The target is a bacterial DUF4145 domain-containing protein: MIRRLIETLIIESFEKNNISHTIKNQTGDFFYLSDLISKTLTESSWNLSRNARQALPKLKDIGDKSAHSRRFNAVRNDIDKINPQIRVVVQELVYLAGLK

The starting binder is a nanobody: QVQLVESGGGLVQAGGSLRLSCAASGRTDSLKRVGWFRQAPGKEREIVGAIWLRDGDPYYADSVRGRVTISRDYAQNTVYLQMNSLKPEDTAVYYCAARENYTPGGGSAQENYDYWGQGTQVTVSS

A model of the two together, with the target as the first chain:
Amino acid sequence: MIRRLIETLIIESFEKNNISHTIKNQTGDFFYLSDLISKTLTESSWNLSRNARQALPKLKDIGDKSAHSRRFNAVRNDIDKINPQIRVVVQELVYLAGLK
Amino acid sequence: QVQLVESGGGLVQAGGSLRLSCAASGRTDSLKRVGWFRQAPGKEREIVGAIWLRDGDPYYADSVRGRVTISRDYAQNTVYLQMNSLKPEDTAVYYCAARENYTPGGGSAQENYDYWGQGTQVTVSS
């Protein structure tokens, strides 16, 4: 849910900037979250805000230790009520992806 | 709520070429990747190749590399599989499949595809 949201927003940001080829493996699949975050932090096409740059590394493990359910938290659309670090990252990535 | 329809299958002589089409209809703006799969009699379904719809980036399985090309027509919501230098072992039912997500694929890529066409028969005679 949050993991998939962050992964999707990163991929959309890379696609918006026409650099999605840099985040795919040899079979054409996109990287998992940890590698996507690493690529986001080092990408020269954008200049992350200080808050996003500090928050992104903290999210590398968010999906590895939580239960995944399409009904559980997957339908939550109110990002403003979640962890502030996640909100900062989501807001930054939405901007980078051209989604507002 | 996407429908996929394959066409272009048929009988062809070895060494020949064939172009398959996958026409998508319904809520197609959510689709992220289209894949072509095939299943020969008595065999497991296997990937032939796939294309990311936004950037056109293709992937081809080793068994067909150099002999196939996947392309798309943005205006028609259609993905093509051009197959050249066909061999009798290419005889199979060919399926197109589509997925709405970026979820990284594991070993069996077919499990990541949400929508499947009915298939089109390709028969390559010796």

The site pairs a helical surface, including the target's acidic E12 and E15, with a loop running from its K24 to Y32. The nanobody reaches both, using all three of its binding loops, CDR1 to CDR3. Numbering is sequential along each chain, with no antibody scheme. Every structure and every effect on binding here is computed rather than measured. Each variant is compared with the working design, the best one so far.

Does R33T+W52M strengthen, weaken or preserve binding to the target?

Prediction: Weakens, by this estimate. In CDR1, R33 forms a salt bridge with target D29 and a hydrogen bond to the backbone of target T27. In CDR2, W52 lies against the target's K24 and F30 and hydrogen-bonds to its G28 backbone. The variant cannot be placed reliably, and either mutation could be responsible.

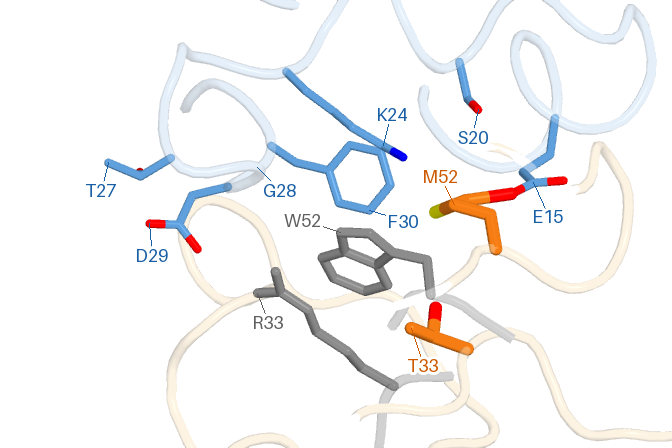
R33T+W52M near target K24, T27, G28, D29 and F30, with old side chains in gray, new ones in orange and target residues in blue. Only one of the repeated predictions is pictured each time, with dashes for its possible hydrogen bonds; only those that persist from model to model count as bonds in the text.

Does D55Y impair binding?

Prediction: Yes, modelled binding is impaired. D55 in CDR2 hydrogen-bonds to target S20 and pairs with the positive charge of target K24. Tyrosine removes the negative charge and adds a bulky ring. Either might matter, but there is no dependable pose to inspect.

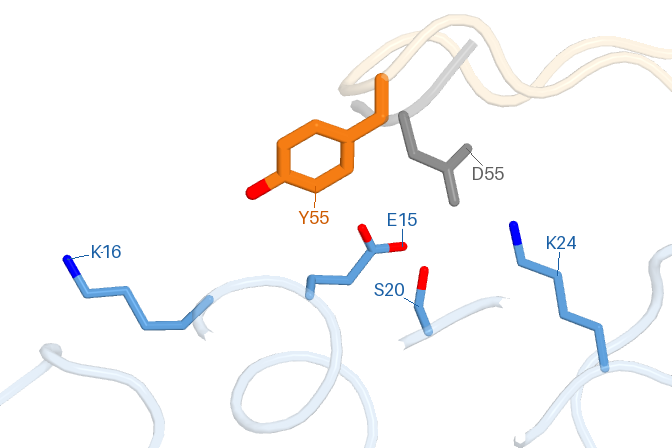
D55Y beside target E15, K16, S20 and K24.

If R33G+Y102D were the only difference from the working design, would binding remain the same?

Prediction: No, it is expected to decrease. Y102 in CDR3 nestles among target T8, I11, E12, E15 and F30, with a hydrogen bond to E12. Aspartate takes away that ring, while glycine at 33 removes the charge that pairs with target D29. No clear binding arrangement emerges, and this variant cannot separate the two effects.

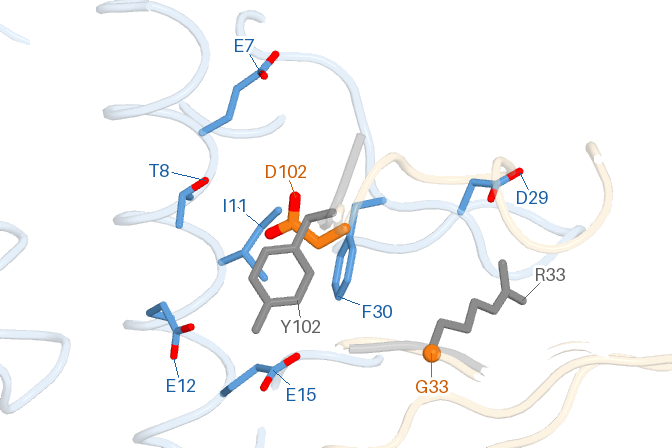
R33G+Y102D laid onto the earlier design's pose, with target I11, E12, E15, D29 and F30.

Does Y102H reduce binding?

Prediction: No, computed binding holds at about the same level. Histidine still rests against target I11, E12 and F30, and hydrogen-bonds to E15 instead of E12. The salt bridge from binder K32 to target E12 drops out. A smaller polar ring seems able to do tyrosine's job, but with no gain, Y102 stays.

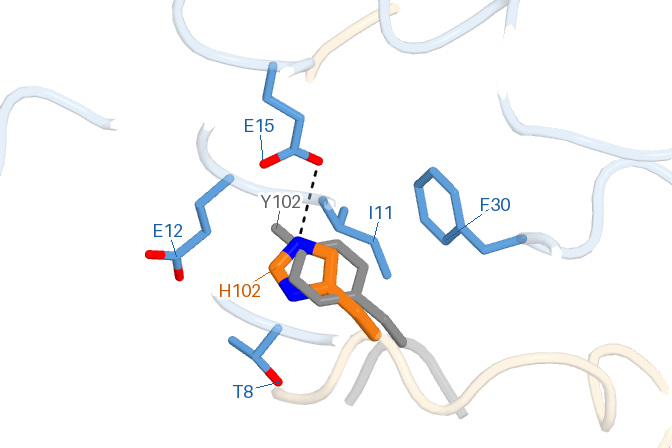
Y102H among target T8, I11, E12, E15 and F30.

What's the verdict on Y59T+A109K?

Prediction: Favourable, with improved binding in the model. At CDR2 position 59, threonine touches target T27 just as tyrosine does. At CDR3 position 109, neither alanine nor lysine makes a lasting contact. Binder K32 loses its bridge to target E12, and binder Y102 its contact with target T8. These contacts don't explain the gain, and neither mutation can be credited alone. Both enter the working design.

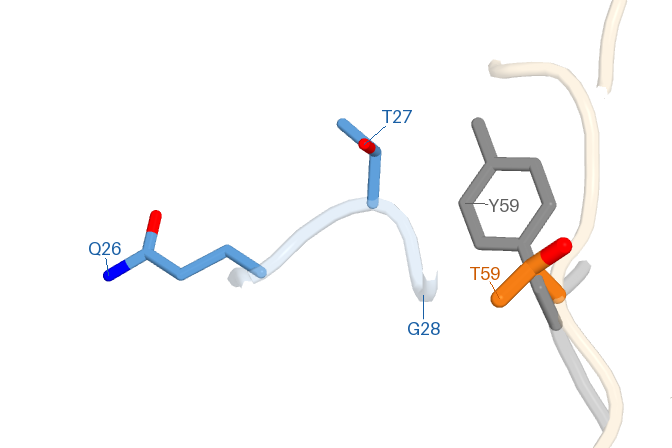
Y59T next to target Q26, T27 and G28.

What is the best estimate for T59V: stronger, weaker or preserved binding?

Prediction: Roughly preserved, by this estimate. Valine has threonine's branched shape without the hydroxyl, and it also leans on target T27, suggesting the hydroxyl adds little. Binder K32 regains its bridge to target E12, while binder R54 loses its bridge to target E15 and binder Y102 stops packing there. T59 is kept.

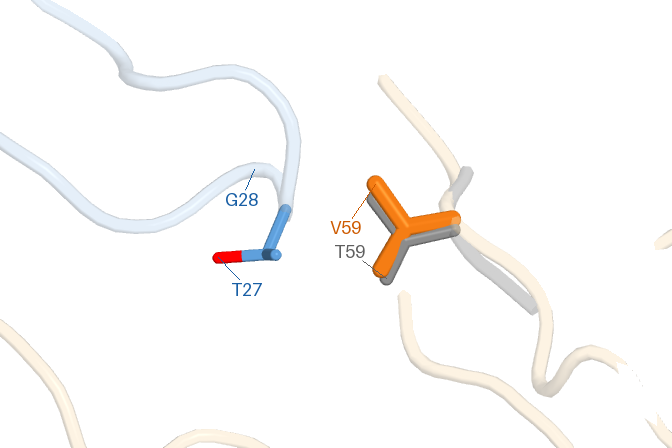
T59V next to target T27 and G28.

Does D55L+Y102D impair binding?

Prediction: Yes, predicted binding is severely impaired. Leucine's side chain cannot reproduce D55's polar links to target S20 and K24, and aspartate lacks the ring that Y102 sets against target I11 and F30. The resulting pose is too uncertain to read, and the pair alone doesn't show how the cost divides.

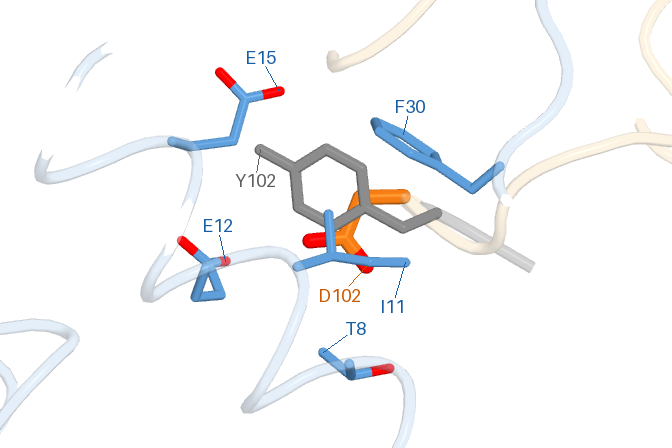
Y102D, with the variant laid onto the earlier design's pose, among target T8, I11, E12, E15 and F30.

If W52M were the only change, would binding remain the same?

Prediction: No, it is expected to fall sharply. Tryptophan offers a broad, flat face to target K24 and F30, and its ring NH can donate a hydrogen bond to the target's G28 backbone. Methionine is flexible and has no such donor, and the variant finds no convincing pose. Hydrophobicity alone appears insufficient here.

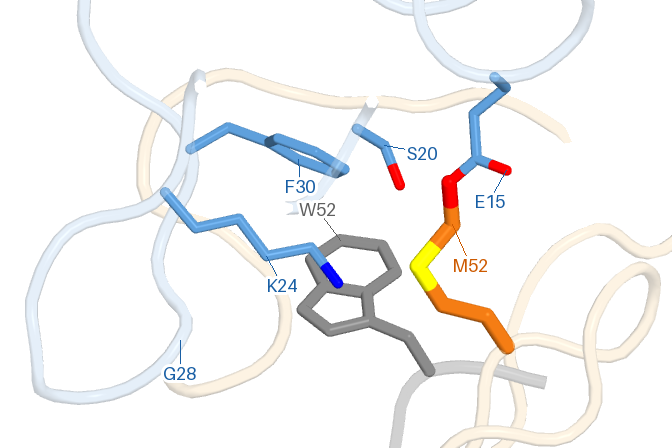
W52M near target K24, G28 and F30.

Does Y102D on its own reduce binding?

Prediction: Yes, it greatly reduces modelled binding. Tyrosine's packing against target I11, E12, E15 and F30 gives way to a complex that cannot be modelled with confidence. Since histidine is tolerated, the likely problem is losing the ring, placing a negative charge beside two glutamates, or both.

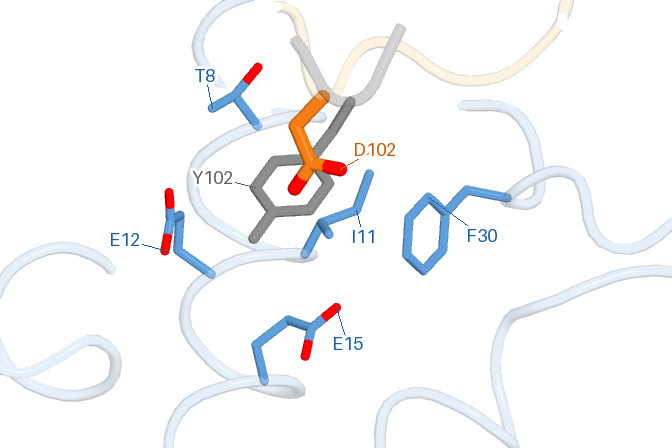
Y102D laid onto the earlier design's pose, beside target I11, E12, E15 and F30.

What's the verdict on R54G?

Prediction: Favourable, as computed binding improves. R54 in CDR2 forms salt bridges with target E12 and E15, whereas glycine only grazes E15. Elsewhere, binder K32 recovers its bridge to target E12, and binder Y102 regains its contact with target T8 and its hydrogen bond to E12. Binder W52, T59 and P104 lose packing against target K24, T27 and E7, respectively.

Removing the arginine may give its neighbours better access to target E12, or glycine may let the loop bend more comfortably. R54G joins Y59T+A109K in the working design.

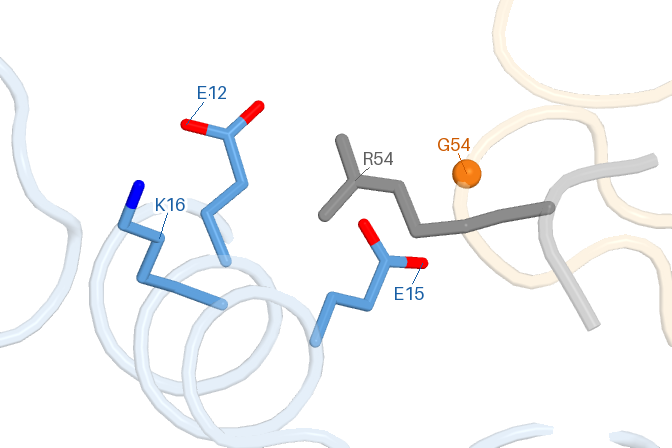
R54G facing target E12, E15 and K16.

Does G106I strengthen, weaken or preserve binding?

Prediction: Preserves it, more or less, by this estimate. This CDR3 position only brushes target D29 with either residue, so the added hydrophobic bulk seems to find little to cover. Binder W52 regains contact with target K24, while binder Y102 loses its hydrogen bond to target E12. G106 stays.

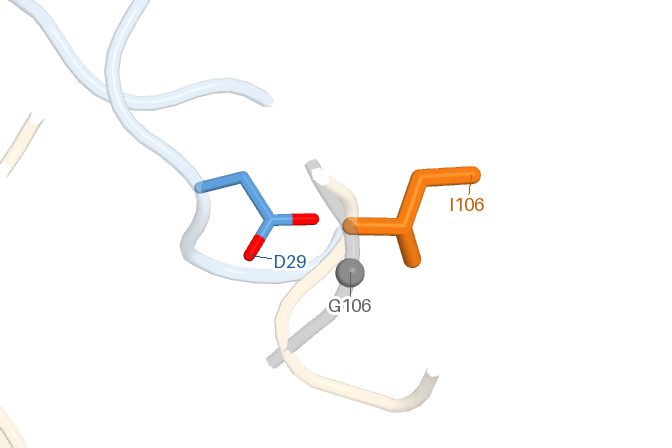
G106I near target D29.

Does D55L+P104V impair binding?

Prediction: No, modelled binding is left essentially intact. Leucine gives up the links to target S20 and K24, but it also removes a negative charge close to target E15. It makes a backbone hydrogen bond with that glutamate and settles against target N18. In CDR3, proline's packing against target Y32 becomes a glancing contact between valine and target R4. Binder W52 and T103 gain packing against target K24 and E7, respectively.

Gains and losses may cancel, so D55 looks replaceable in this setting. Neither mutation is carried forward.

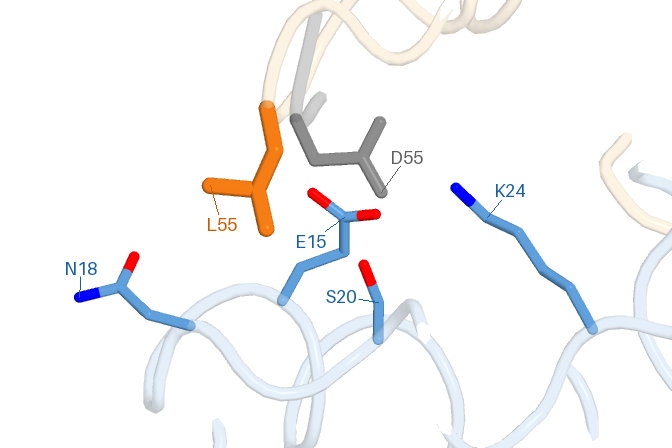
D55L among target E15, N18, S20 and K24.

If D55W were the only difference, would binding remain the same?

Prediction: No, a large decrease is expected. Tryptophan removes the carboxylate that engages target S20 and K24, and no trustworthy pose results. With tyrosine also unfavourable and leucine tolerated alongside P104V, a reasonable inference is that large aromatic rings fit poorly here.

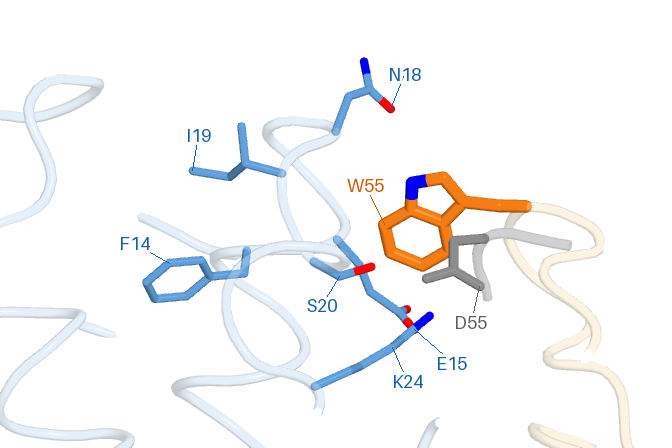
D55W near target F14, E15, N18, I19, S20 and K24.

Does G54N reduce binding?

Prediction: Yes, computed binding drops steeply. Where glycine hardly reaches target E15, asparagine packs against it and adds a hydrogen bond. Binder W52 and P104 also pick up contacts with target K24 and E7, respectively, so the contacts don't account for the loss. Glycine's advantage over both arginine and asparagine may reflect a need for space or backbone freedom.

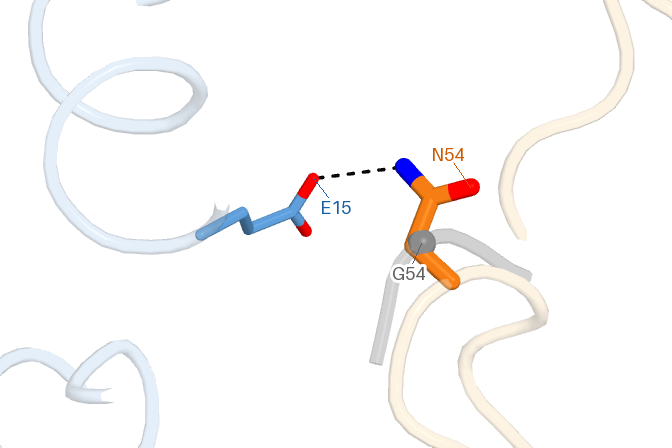
G54N beside target E15.

What's the verdict on R33K?

Prediction: Unfavourable, with weaker binding expected. Lysine keeps arginine's salt bridge with target D29, so no lost contact explains the difference. Arginine's longer reach and flat guanidinium group may meet the aspartate with better geometry. R33 stays.

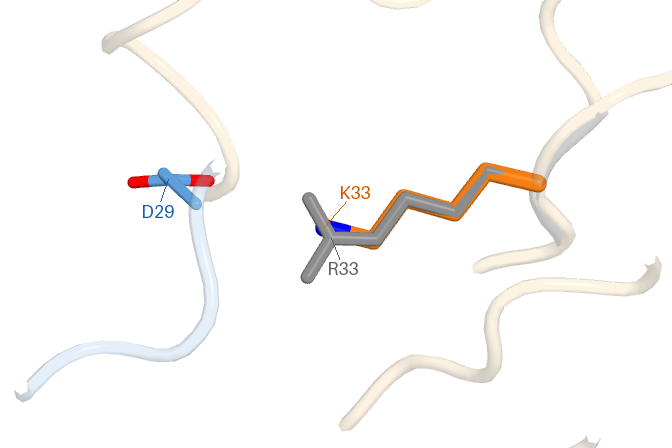
R33K and target D29, with the old binder laid onto the new pose.

What is the best estimate for P104D: stronger, weaker or preserved binding?

Prediction: Stronger, by this estimate. Proline rests against target Y32, while aspartate forms a salt bridge with target R4. Next door, binder T103 gains packing against target E7. The variant containing P104V shows that same packing without improving, which points to the charge pair as the likely benefit, although D55L complicates the comparison. P104D is carried forward.

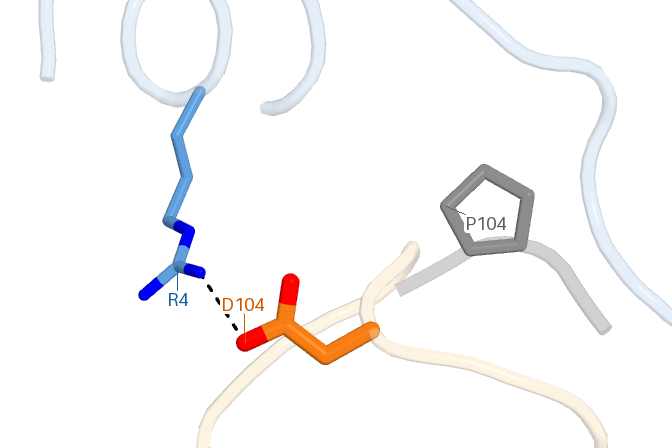
P104D and target R4, with the old binder laid onto the new pose.

The best design overall is R54G+Y59T+P104D+A109K. It is predicted to bind far better than the starting nanobody, with moderate confidence in the modelled interface.

Its sequence is: QVQLVESGGGLVQAGGSLRLSCAASGRTDSLKRVGWFRQAPGKEREIVGAIWLGDGDPTYADSVRGRVTISRDYAQNTVYLQMNSLKPEDTAVYYCAARENYTDGGGSKQENYDYWGQGTQVTVSS

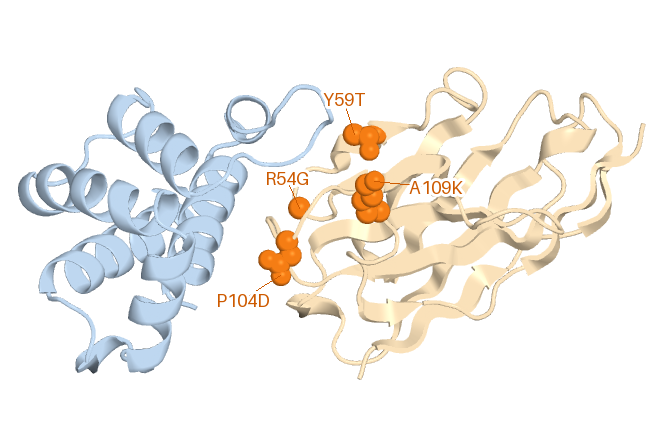
The whole final complex, with the target in pale blue, the binder in pale orange and the side chains that differ from the start as orange spheres.

So what does this target want from a binder? The predictions favour two aromatic anchors. Tryptophan at binder position 52 covers target F30 and hydrogen-bonds to the target's G28 backbone. A polar ring at binder position 102, tyrosine or histidine, sits against target I11, E12 and F30.

Around these anchors, they favour matched charges. Binder K32 meets target E12, and binder position 33, preferably arginine, meets target D29. Binder D55 and D57 pair with target K24, and binder D104 with target R4. Binder T103 and the backbone of binder G107 add hydrogen bonds to target E7 and D29, respectively. Elsewhere on the binder, glycine is preferred at 54, and threonine or valine serves at 59 alongside K109.

The changes to avoid, by these predictions, are methionine at 52, aspartate at 102, large aromatic rings at 55, asparagine or a return to arginine at 54, and even the conservative swap to lysine at 33.